# Side-chain replacements in a minibinder for a Cytophagaceae nitrogen fixation protein

The surface covered by this minibinder lies in the N-terminal half of its target, a nitrogen fixation protein from Cytophagaceae, and is built from short strands, helices and the loops between them. The target sequence may represent one domain of the protein.

Target: MVTPHTTLCPSATAQEGALLLGVVGPDKSVRFLPEPEPMTTQLTESVTAIDNPEQHFRFANKCAKSGCNQWQSGRCGVIDLVMSVNQHLEAPVSLPPCAIRAQCRWHKQSGPTACTVCLFIITDSSKTSEERLEYIDANF

Starting binder, 63 residues: QKKKKKFKIEYYEEEDENGVYSYEETYLRWYDDDGDERILAAYYYYDENGDVEYYEYYYYTLN

A model of the two together, with the target as the first chain:
Amino acid sequence: MVTPHTTLCPSATAQEGALLLGVVGPDKSVRFLPEPEPMTTQLTESVTAIDNPEQHFRFANKCAKSGCNQWQSGRCGVIDLVMSVNQHLEAPVSLPPCAIRAQCRWHKQSGPTACTVCLFIITDSSKTSEERLEYIDANF
Amino acid sequence: QKKKKKFKIEYYEEEDENGVYSYEETYLRWYDDDGDERILAAYYYYDENGDVEYYEYYYYTLN
Repeated sequence: MVTPHTTLCPSATAQEGALLLGVVGPDKSVRFLPEPEPMTTQLTESVTAIDNPEQHFRFANKCAKSGCNQWQSGRCGVIDLVMSVNQHLEAPVSLPPCAIRAQCRWHKQSGPTACTVCLFIITDSSKTSEERLEYIDANF
Repeated sequence: QKKKKKFKIEYYEEEDENGVYSYEETYLRWYDDDGDERILAAYYYYDENGDVEYYEYYYYTLN
């Protein structure tokens, strides 16, 4: 029972058809909504009026795999990079509920340890890999 | 006509019988497919050290 096209990116851009998963708080961490909100036309209009909406909200959408700039050698490069440089973060005793965990690219690829760092990742496709590494290193 | 805000982040300080406390609100408003107004309001409460201690969401539809 495998449906590869149903795998979801947990840090997608704000666009119609995505899911609004959560809110980025002032501590630069994501807090998940109790239920994801579908990105309808009207919600999308409200969200995209915000400068850099991915800095304020977390979104999910289908993982584009090789169609994604961050895809490397059959894997998502975002979570691989974060895991390689954030090894001293302690996993919590438990994980917060996540509506997409069973379909999540990062969880599927790197297991529940990915979920401990997921809350601190803000993906901006306009940034270079070097800029993303600097963000990750600064995000205690 | 004045535009209604659909998104805001505001910081508040209030006092109750236990002293001064502070929090930040993230507010998002939109219309659903039925034309009803939906609101997400997230509140982040700070402890004495300035760290987020507690948060809550209010998530509702205005009919």

All structures and outcomes here are computed, so every statement about binding is a prediction from a modelled interface, not a measurement. Each variant is made from the best design so far, called the parent, and is compared with it. The first parent is the starting binder, which the model cannot place on the target with confidence.

## T26→V

Binder T26, in strand 2, has no reliable contacts because the parent's placement is uncertain. Valine exchanges its hydroxyl for a methyl group. Here the replacement lowers predicted binding. The variant cannot be placed confidently either, so no contact explains the difference, and threonine stays.

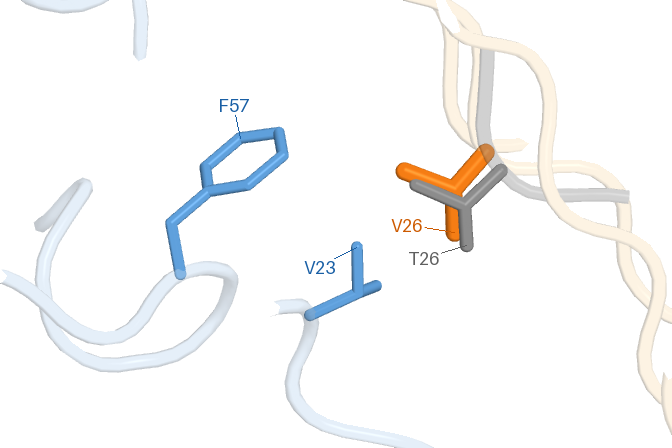
T26→V near target V23 and F57, with the old side chain in gray, the new one in orange and target residues in blue. Here and below, any dashes link polar atoms that lie close in one sampled model; only those that persist from model to model count as bonds in the text.

## F7→A and Y46→F

These replacements remove a ring from binder strand 1 and a hydroxyl from strand 3. Neither old residue has dependable contacts. Relative to the parent, the pair is predicted to be highly beneficial for binding. A defined complex emerges, with A7 against target I50 and F46 against target P26. Less bulk at one site and less polarity at the other may let the nonpolar surfaces meet, although neither replacement can be credited alone. This variant becomes the parent.

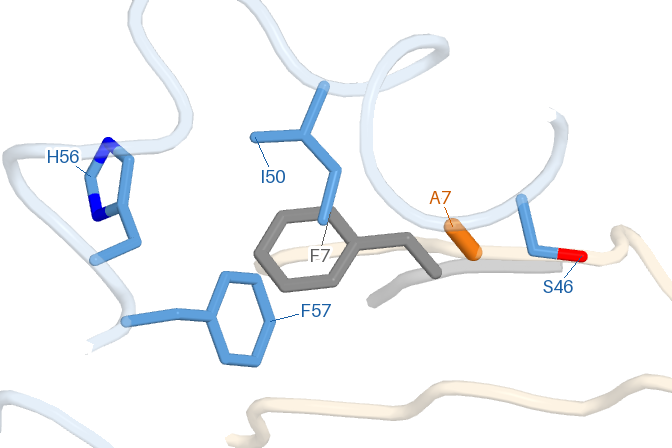
F7→A beside target S46, I50, H56 and F57.

## Y57→R

Binder Y57, in strand 4, rests on target P34. What arginine does to predicted binding is improve it. R57 keeps the P34 contact and also reaches target L33. No salt bridge appears, which suggests that the gain comes from fitting an aliphatic chain along this loop rather than from charge. R57 is carried forward.

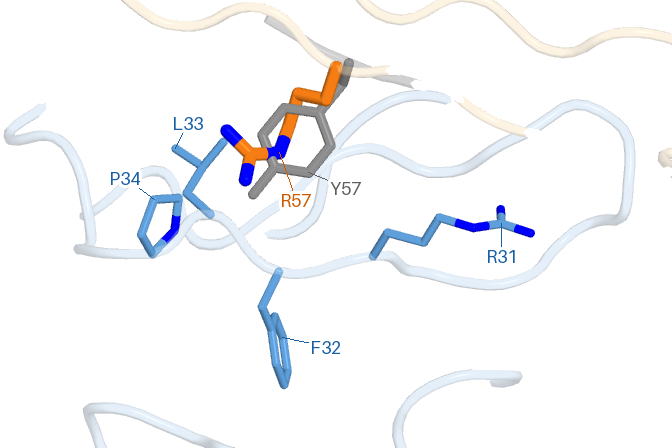
Y57→R beside target R31, F32, L33 and P34.

## L28→R

Binder L28, in strand 2, lies against target V47 and F57. With arginine in its place, predicted binding worsens sharply, and the model no longer finds a reliable complex. The likely cause is a charged group forced into a hydrophobic patch, where nothing compensates for the water it must shed. The parent keeps L28.

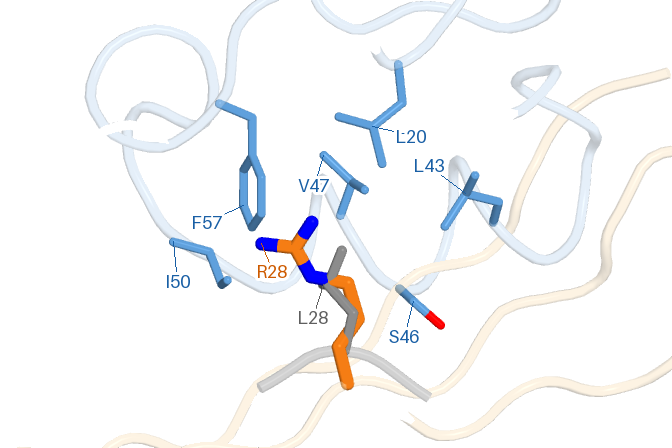
L28→R, with the variant laid onto the parent's pose, near target L43, V47, I50 and F57.

## L40→A

Binder L40, in strand 3, contacts target V23 and L33. Here shortening it to alanine greatly lowers predicted binding. The binder's position becomes uncertain. Alanine is nonpolar too, but its methyl group probably cannot fill the space that leucine occupies. The replacement is discarded.

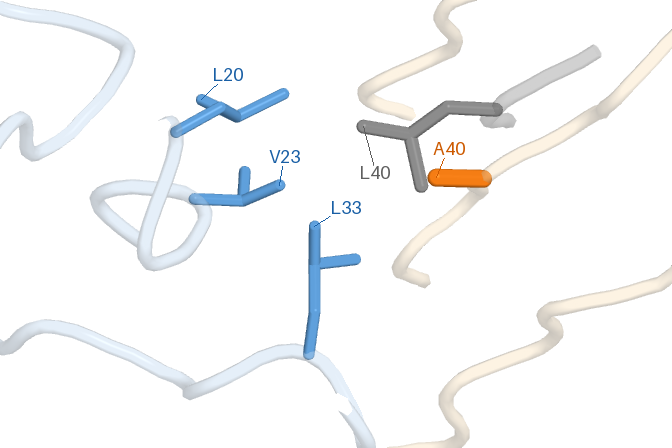
L40→A near target L20, V23 and L33.

## K8→I

Binder K8, in strand 1, only grazes target I50. Isoleucine is predicted to be about neutral for binding. I8 makes no lasting contact with the target. Neighbouring side chains in a strand point to opposite faces, so with A7 facing the target, position 8 probably points away. The parent is unchanged.

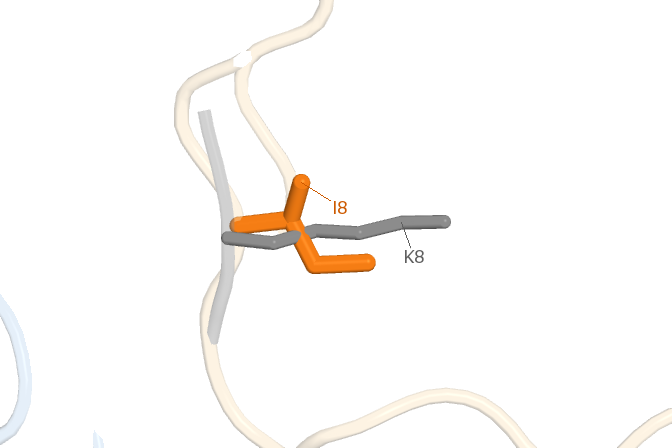
K8→I, with no target residue close enough to be drawn.

## V52→R

Binder V52 sits in a loop against target D27. The effect of arginine on predicted binding is a large reduction. R52 forms a salt bridge with D27 but also brings its positive charge close to target R31. Elsewhere, binder K6 gains a salt bridge with target E45, while binder Y59 loses its hydrogen bond to target E37. Repulsion, extra bulk and the lost bond may together outweigh the new charge pairs. V52 stays.

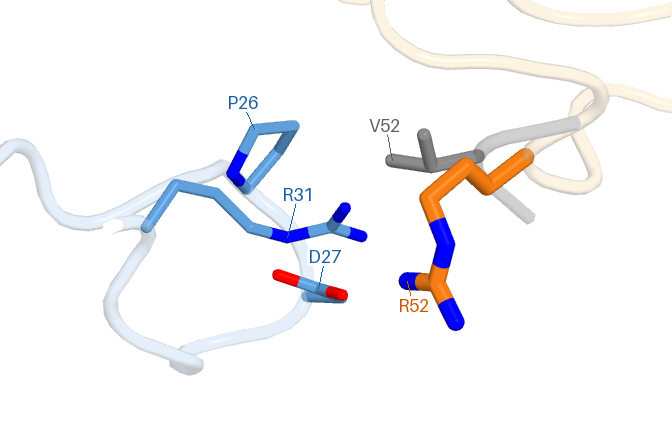
V52→R beside target P26, D27 and R31.

## E24→A

Binder E24, in strand 2, lies against target P26. When it is trimmed to alanine, predicted binding worsens greatly, and the complex is no longer well defined. Glutamate's methylene groups may help cover the proline ring, though this contact alone does not clearly explain so large a loss. E24 is retained.

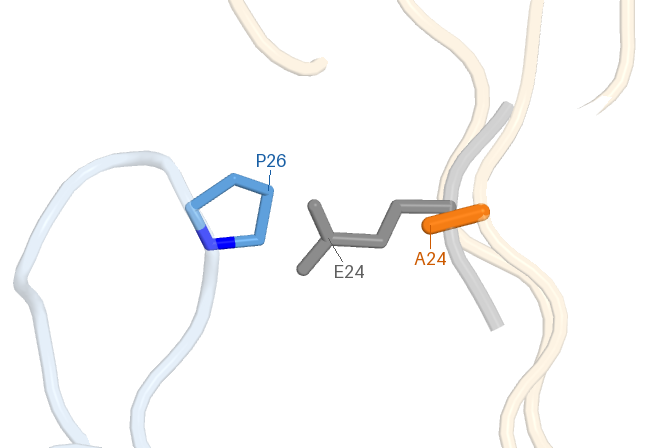
E24→A, with the variant laid onto the parent's pose, near target P26.

## K6→P

Binder K6, in the loop before strand 1, touches target S46. Here proline keeps predicted binding roughly steady. P6 only brushes S46, and binder W30 loses contact with target Q42. These contacts appear to contribute little, and with no clear gain the parent stands.

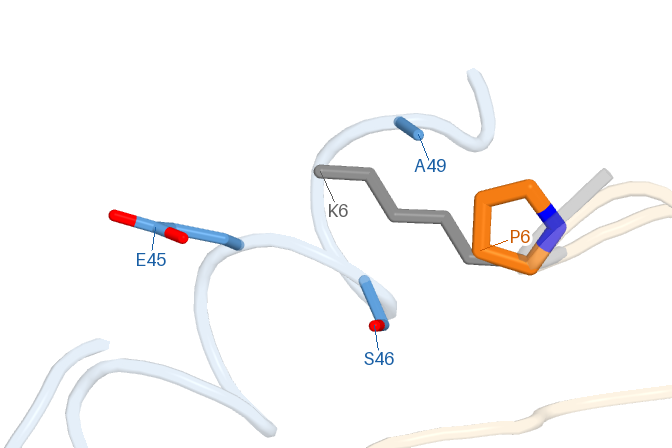
K6→P near target E45, S46 and A49.

## I9→Y and E24→I

Binder I9, in strand 1, contacts target I50 and H56, while binder E24 meets target P26. Replacing both is predicted to be detrimental to binding. The binder adopts a different pose, in which Y9 touches target H56 and F57 but not I50, and I24 only skims target V24 and P26. The new shapes may fit the original arrangement poorly, but their effects cannot be separated. Neither is kept.

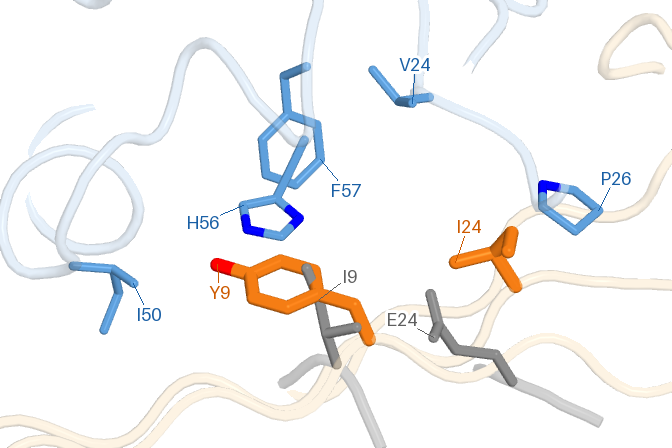
I9→Y and E24→I near target V24, P26, I50, H56 and F57.

## Y44→F

Binder Y44, in strand 3, covers target G25, P26 and R31. What removing its hydroxyl does to predicted binding is strengthen it. F44 keeps those contacts and adds target V23. Nearby, binder V52 gains target P26 and binder L40 loses V23, while binder Y59 trades contact with target P34 for packing against E37. A wholly nonpolar ring probably settles more easily here, with no hydroxyl needing a partner. This variant becomes the parent.

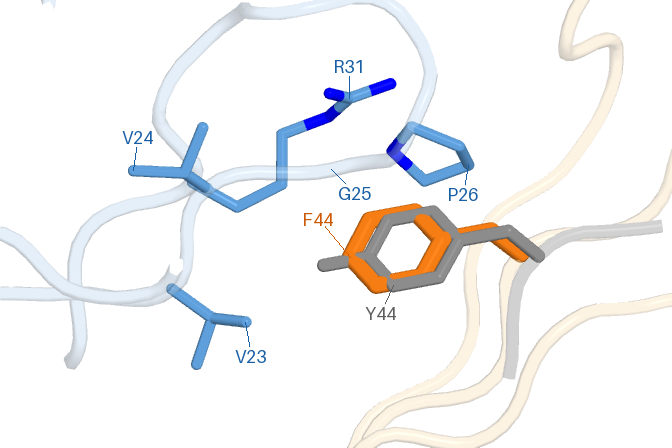
Y44→F beside target V23, V24, G25, P26 and R31.

## A7→W and V52→Y

Binder A7 touches target I50, and binder V52 touches target P26 and D27. With large aromatic residues at both positions, predicted binding worsens sharply. W7 adds target A49, and Y52 adds contact and a hydrogen bond with target R31. Other contacts rearrange: among the gains, binder R57 bonds to the backbone of target F32, but it leaves target P34, and binder E24 leaves P26. Either ring may disturb the fit despite the added contacts. Both are dropped.

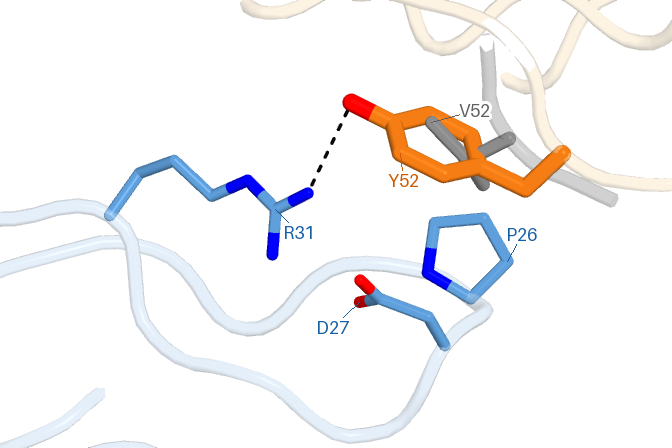
V52→Y beside target P26, D27 and R31.

## Y59→Q

Binder Y59, in strand 4, leans on target E37 and forms a hydrogen bond with it. Here glutamine raises predicted binding. Q59 keeps a bond to E37, adds one to the backbone of target E35 and touches target L33. Binder R38 now lies against E37, and binder R57 bonds to the backbone of target F32. A flexible amide, able to donate and accept hydrogen bonds, seems better matched to this stretch than a rigid ring. Q59 is carried forward.

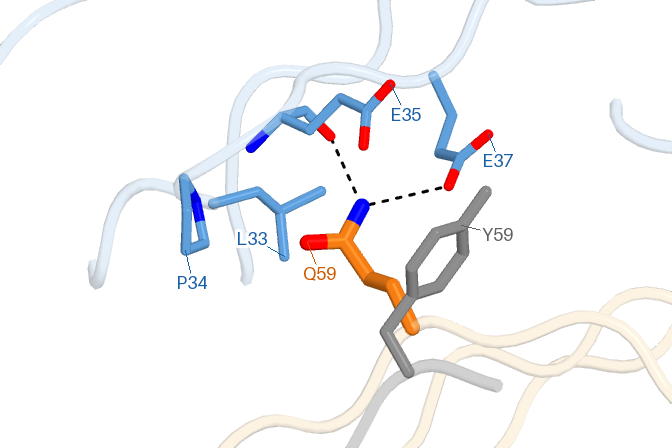
Y59→Q beside target L33, P34, E35 and E37.

## A7→V and R38→D

Binder A7 meets target I50, while binder R38, in strand 3, lies against target E37 and forms a salt bridge with it. Valine and aspartate at these positions are together predicted to be highly detrimental. No reliable placement remains. Aspartate would turn attraction to E37 into repulsion, and valine may crowd I50, so either could be responsible. The parent is kept.

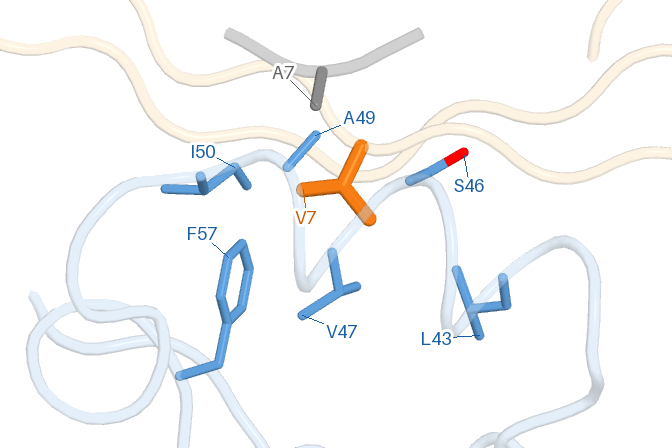
A7→V near target L43, S46, V47, I50 and F57.

## E24→R and Q59→D

Binder E24 touches target P26. Binder Q59 touches target L33 and forms hydrogen bonds with target E37 and the E35 backbone. What the two replacements do to predicted binding is reduce it. R24 contacts target G25 and P26 and bonds to the backbone of target V24. However, D59 has no persistent partner, and binder R38 no longer nestles against E37. A short, negative side chain plausibly suits this acidic stretch poorly, although R24 may also contribute. Neither is adopted.

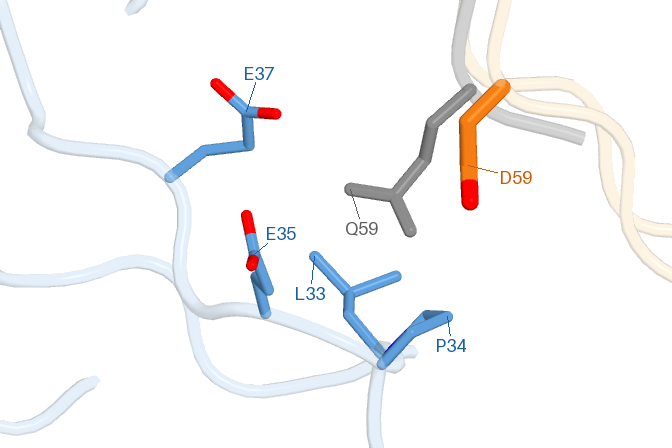
Q59→D near target L33, P34, E35 and E37.

## R29→D

Binder R29, in strand 2, makes a hydrogen bond to target S46 through its backbone. With aspartate here, predicted binding worsens greatly. The binder shifts and D29 loses regular contact with the target. Binder K6 also leaves S46, and binder R38 loses its packing against target E37. Because the original bond uses the backbone, the side chain probably acts indirectly, perhaps by helping to position the strand. R29 stays.

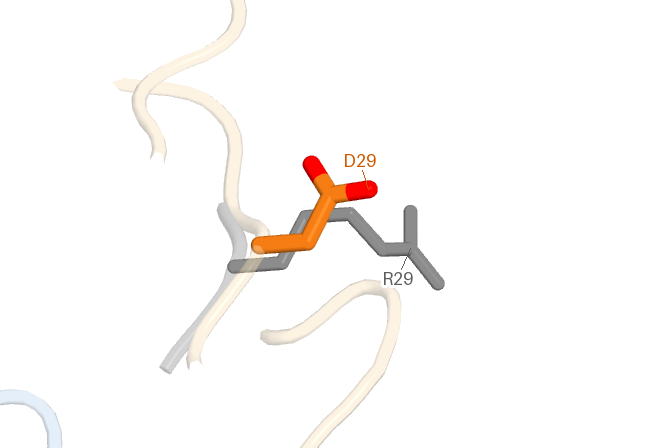
R29→D, with the parent laid onto the new pose and no target residue close enough to be drawn.

## K6→P with F44 and Q59 present

Binder K6 still touches target S46, but the parent now carries F44 and Q59. Here proline leaves predicted binding about the same. The backbone of P6 forms a hydrogen bond with S46, while binder R57 loses its bond to the target F32 backbone. These changes may offset each other, or both may be minor. K6 is retained.

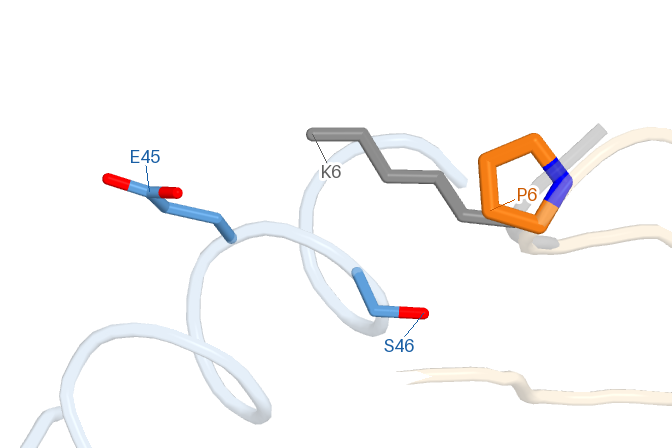
K6→P near target E45 and S46.

## R29→F

Phenylalanine replaces binder R29, whose backbone bonds to target S46. This is predicted to be strongly detrimental to binding. F29 has no stable target contact, binder R38 loses its packing against target E37, and binder R57 loses its bond to the target F32 backbone. Since both an acidic and an aromatic residue fare poorly, arginine may help hold the strand in place, though the contacts do not show how. The parent stands.

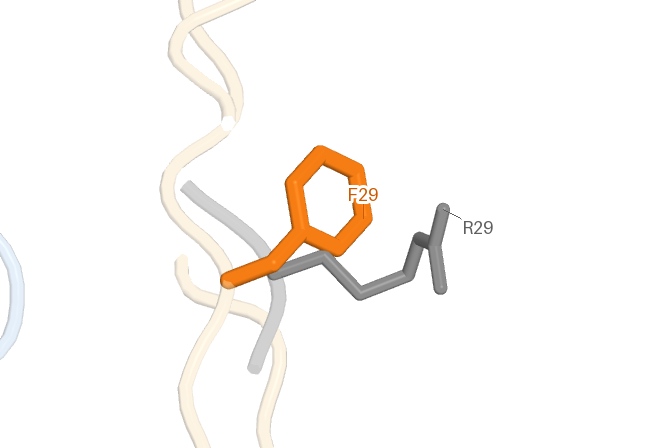
R29→F, with the parent laid onto the new pose and no target residue close enough to be drawn.

## R57→I

Binder R57 touches target P34 and forms a hydrogen bond with the backbone of target F32. What isoleucine does to predicted binding is improve it. I57 gives up the bond but lies against target R31, L33 and P34. Across tyrosine, arginine and isoleucine, aliphatic packing appears to matter more here than hydrogen bonding. Removing a positive charge near R31 may also help. I57 is carried forward.

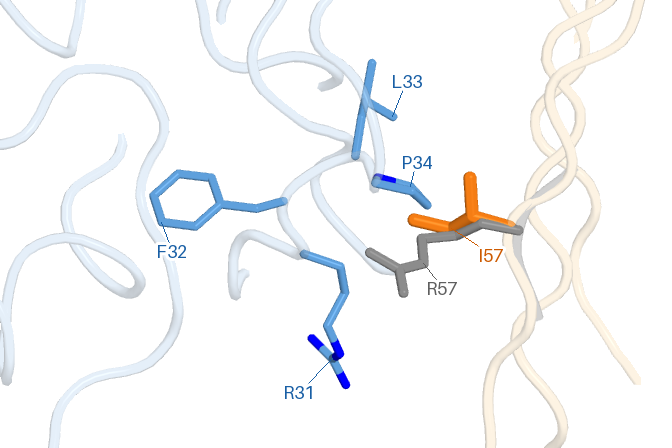
R57→I beside target R31, F32, L33 and P34.

## The resulting design

The best design overall is the R57→I variant, which differs from the start by F7→A, Y44→F, Y46→F, Y57→I and Y59→Q. Its interface is modelled with confidence, and its predicted binding is far better than that of the starting binder.

Final binder: QKKKKKAKIEYYEEEDENGVYSYEETYLRWYDDDGDERILAAYFYFDENGDVEYYEIYQYTLN

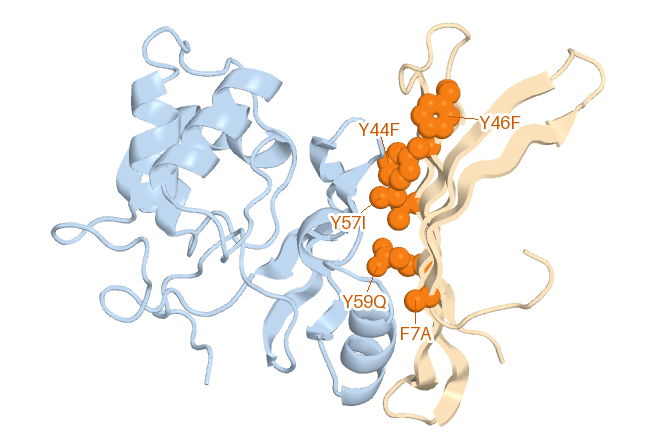
The final complex, with the target in pale blue, the binder in pale orange and side chains that differ from the start as orange spheres.

## What this target asks of a binder

The predictions favor closely fitted nonpolar side chains over most of the interface. Binder L28 meets target V47 and F57, and binder L40 meets target L33. Both positions appear to need a substantial hydrophobic residue, since charge at 28 and truncation at 40 are each very costly. Binder A7 and I9 cover target I50, and every design with a larger residue at 7 fares worse, though always alongside another difference.

Around target P26, the predictions favor phenylalanine at binder positions 44 and 46, with only 44 tested alone, together with a compact V52 and the original E24. Along target R31 to P34, they favor isoleucine at binder position 57.

Polar contacts are favored at particular places. Binder Q59 bonds to target E37 and the E35 backbone, binder R38 pairs with E37, and the backbone of binder R29 bonds to target S46. Variants with aspartate at any of these binder positions are predicted to bind less well, as is the one with phenylalanine at 29. The replacements tried at binder positions 6 and 8 matter little. Bulky residues at 52 appear best avoided, even when they offer a salt bridge or hydrogen bond, because in these models a new contact does not make up for a disturbed fit.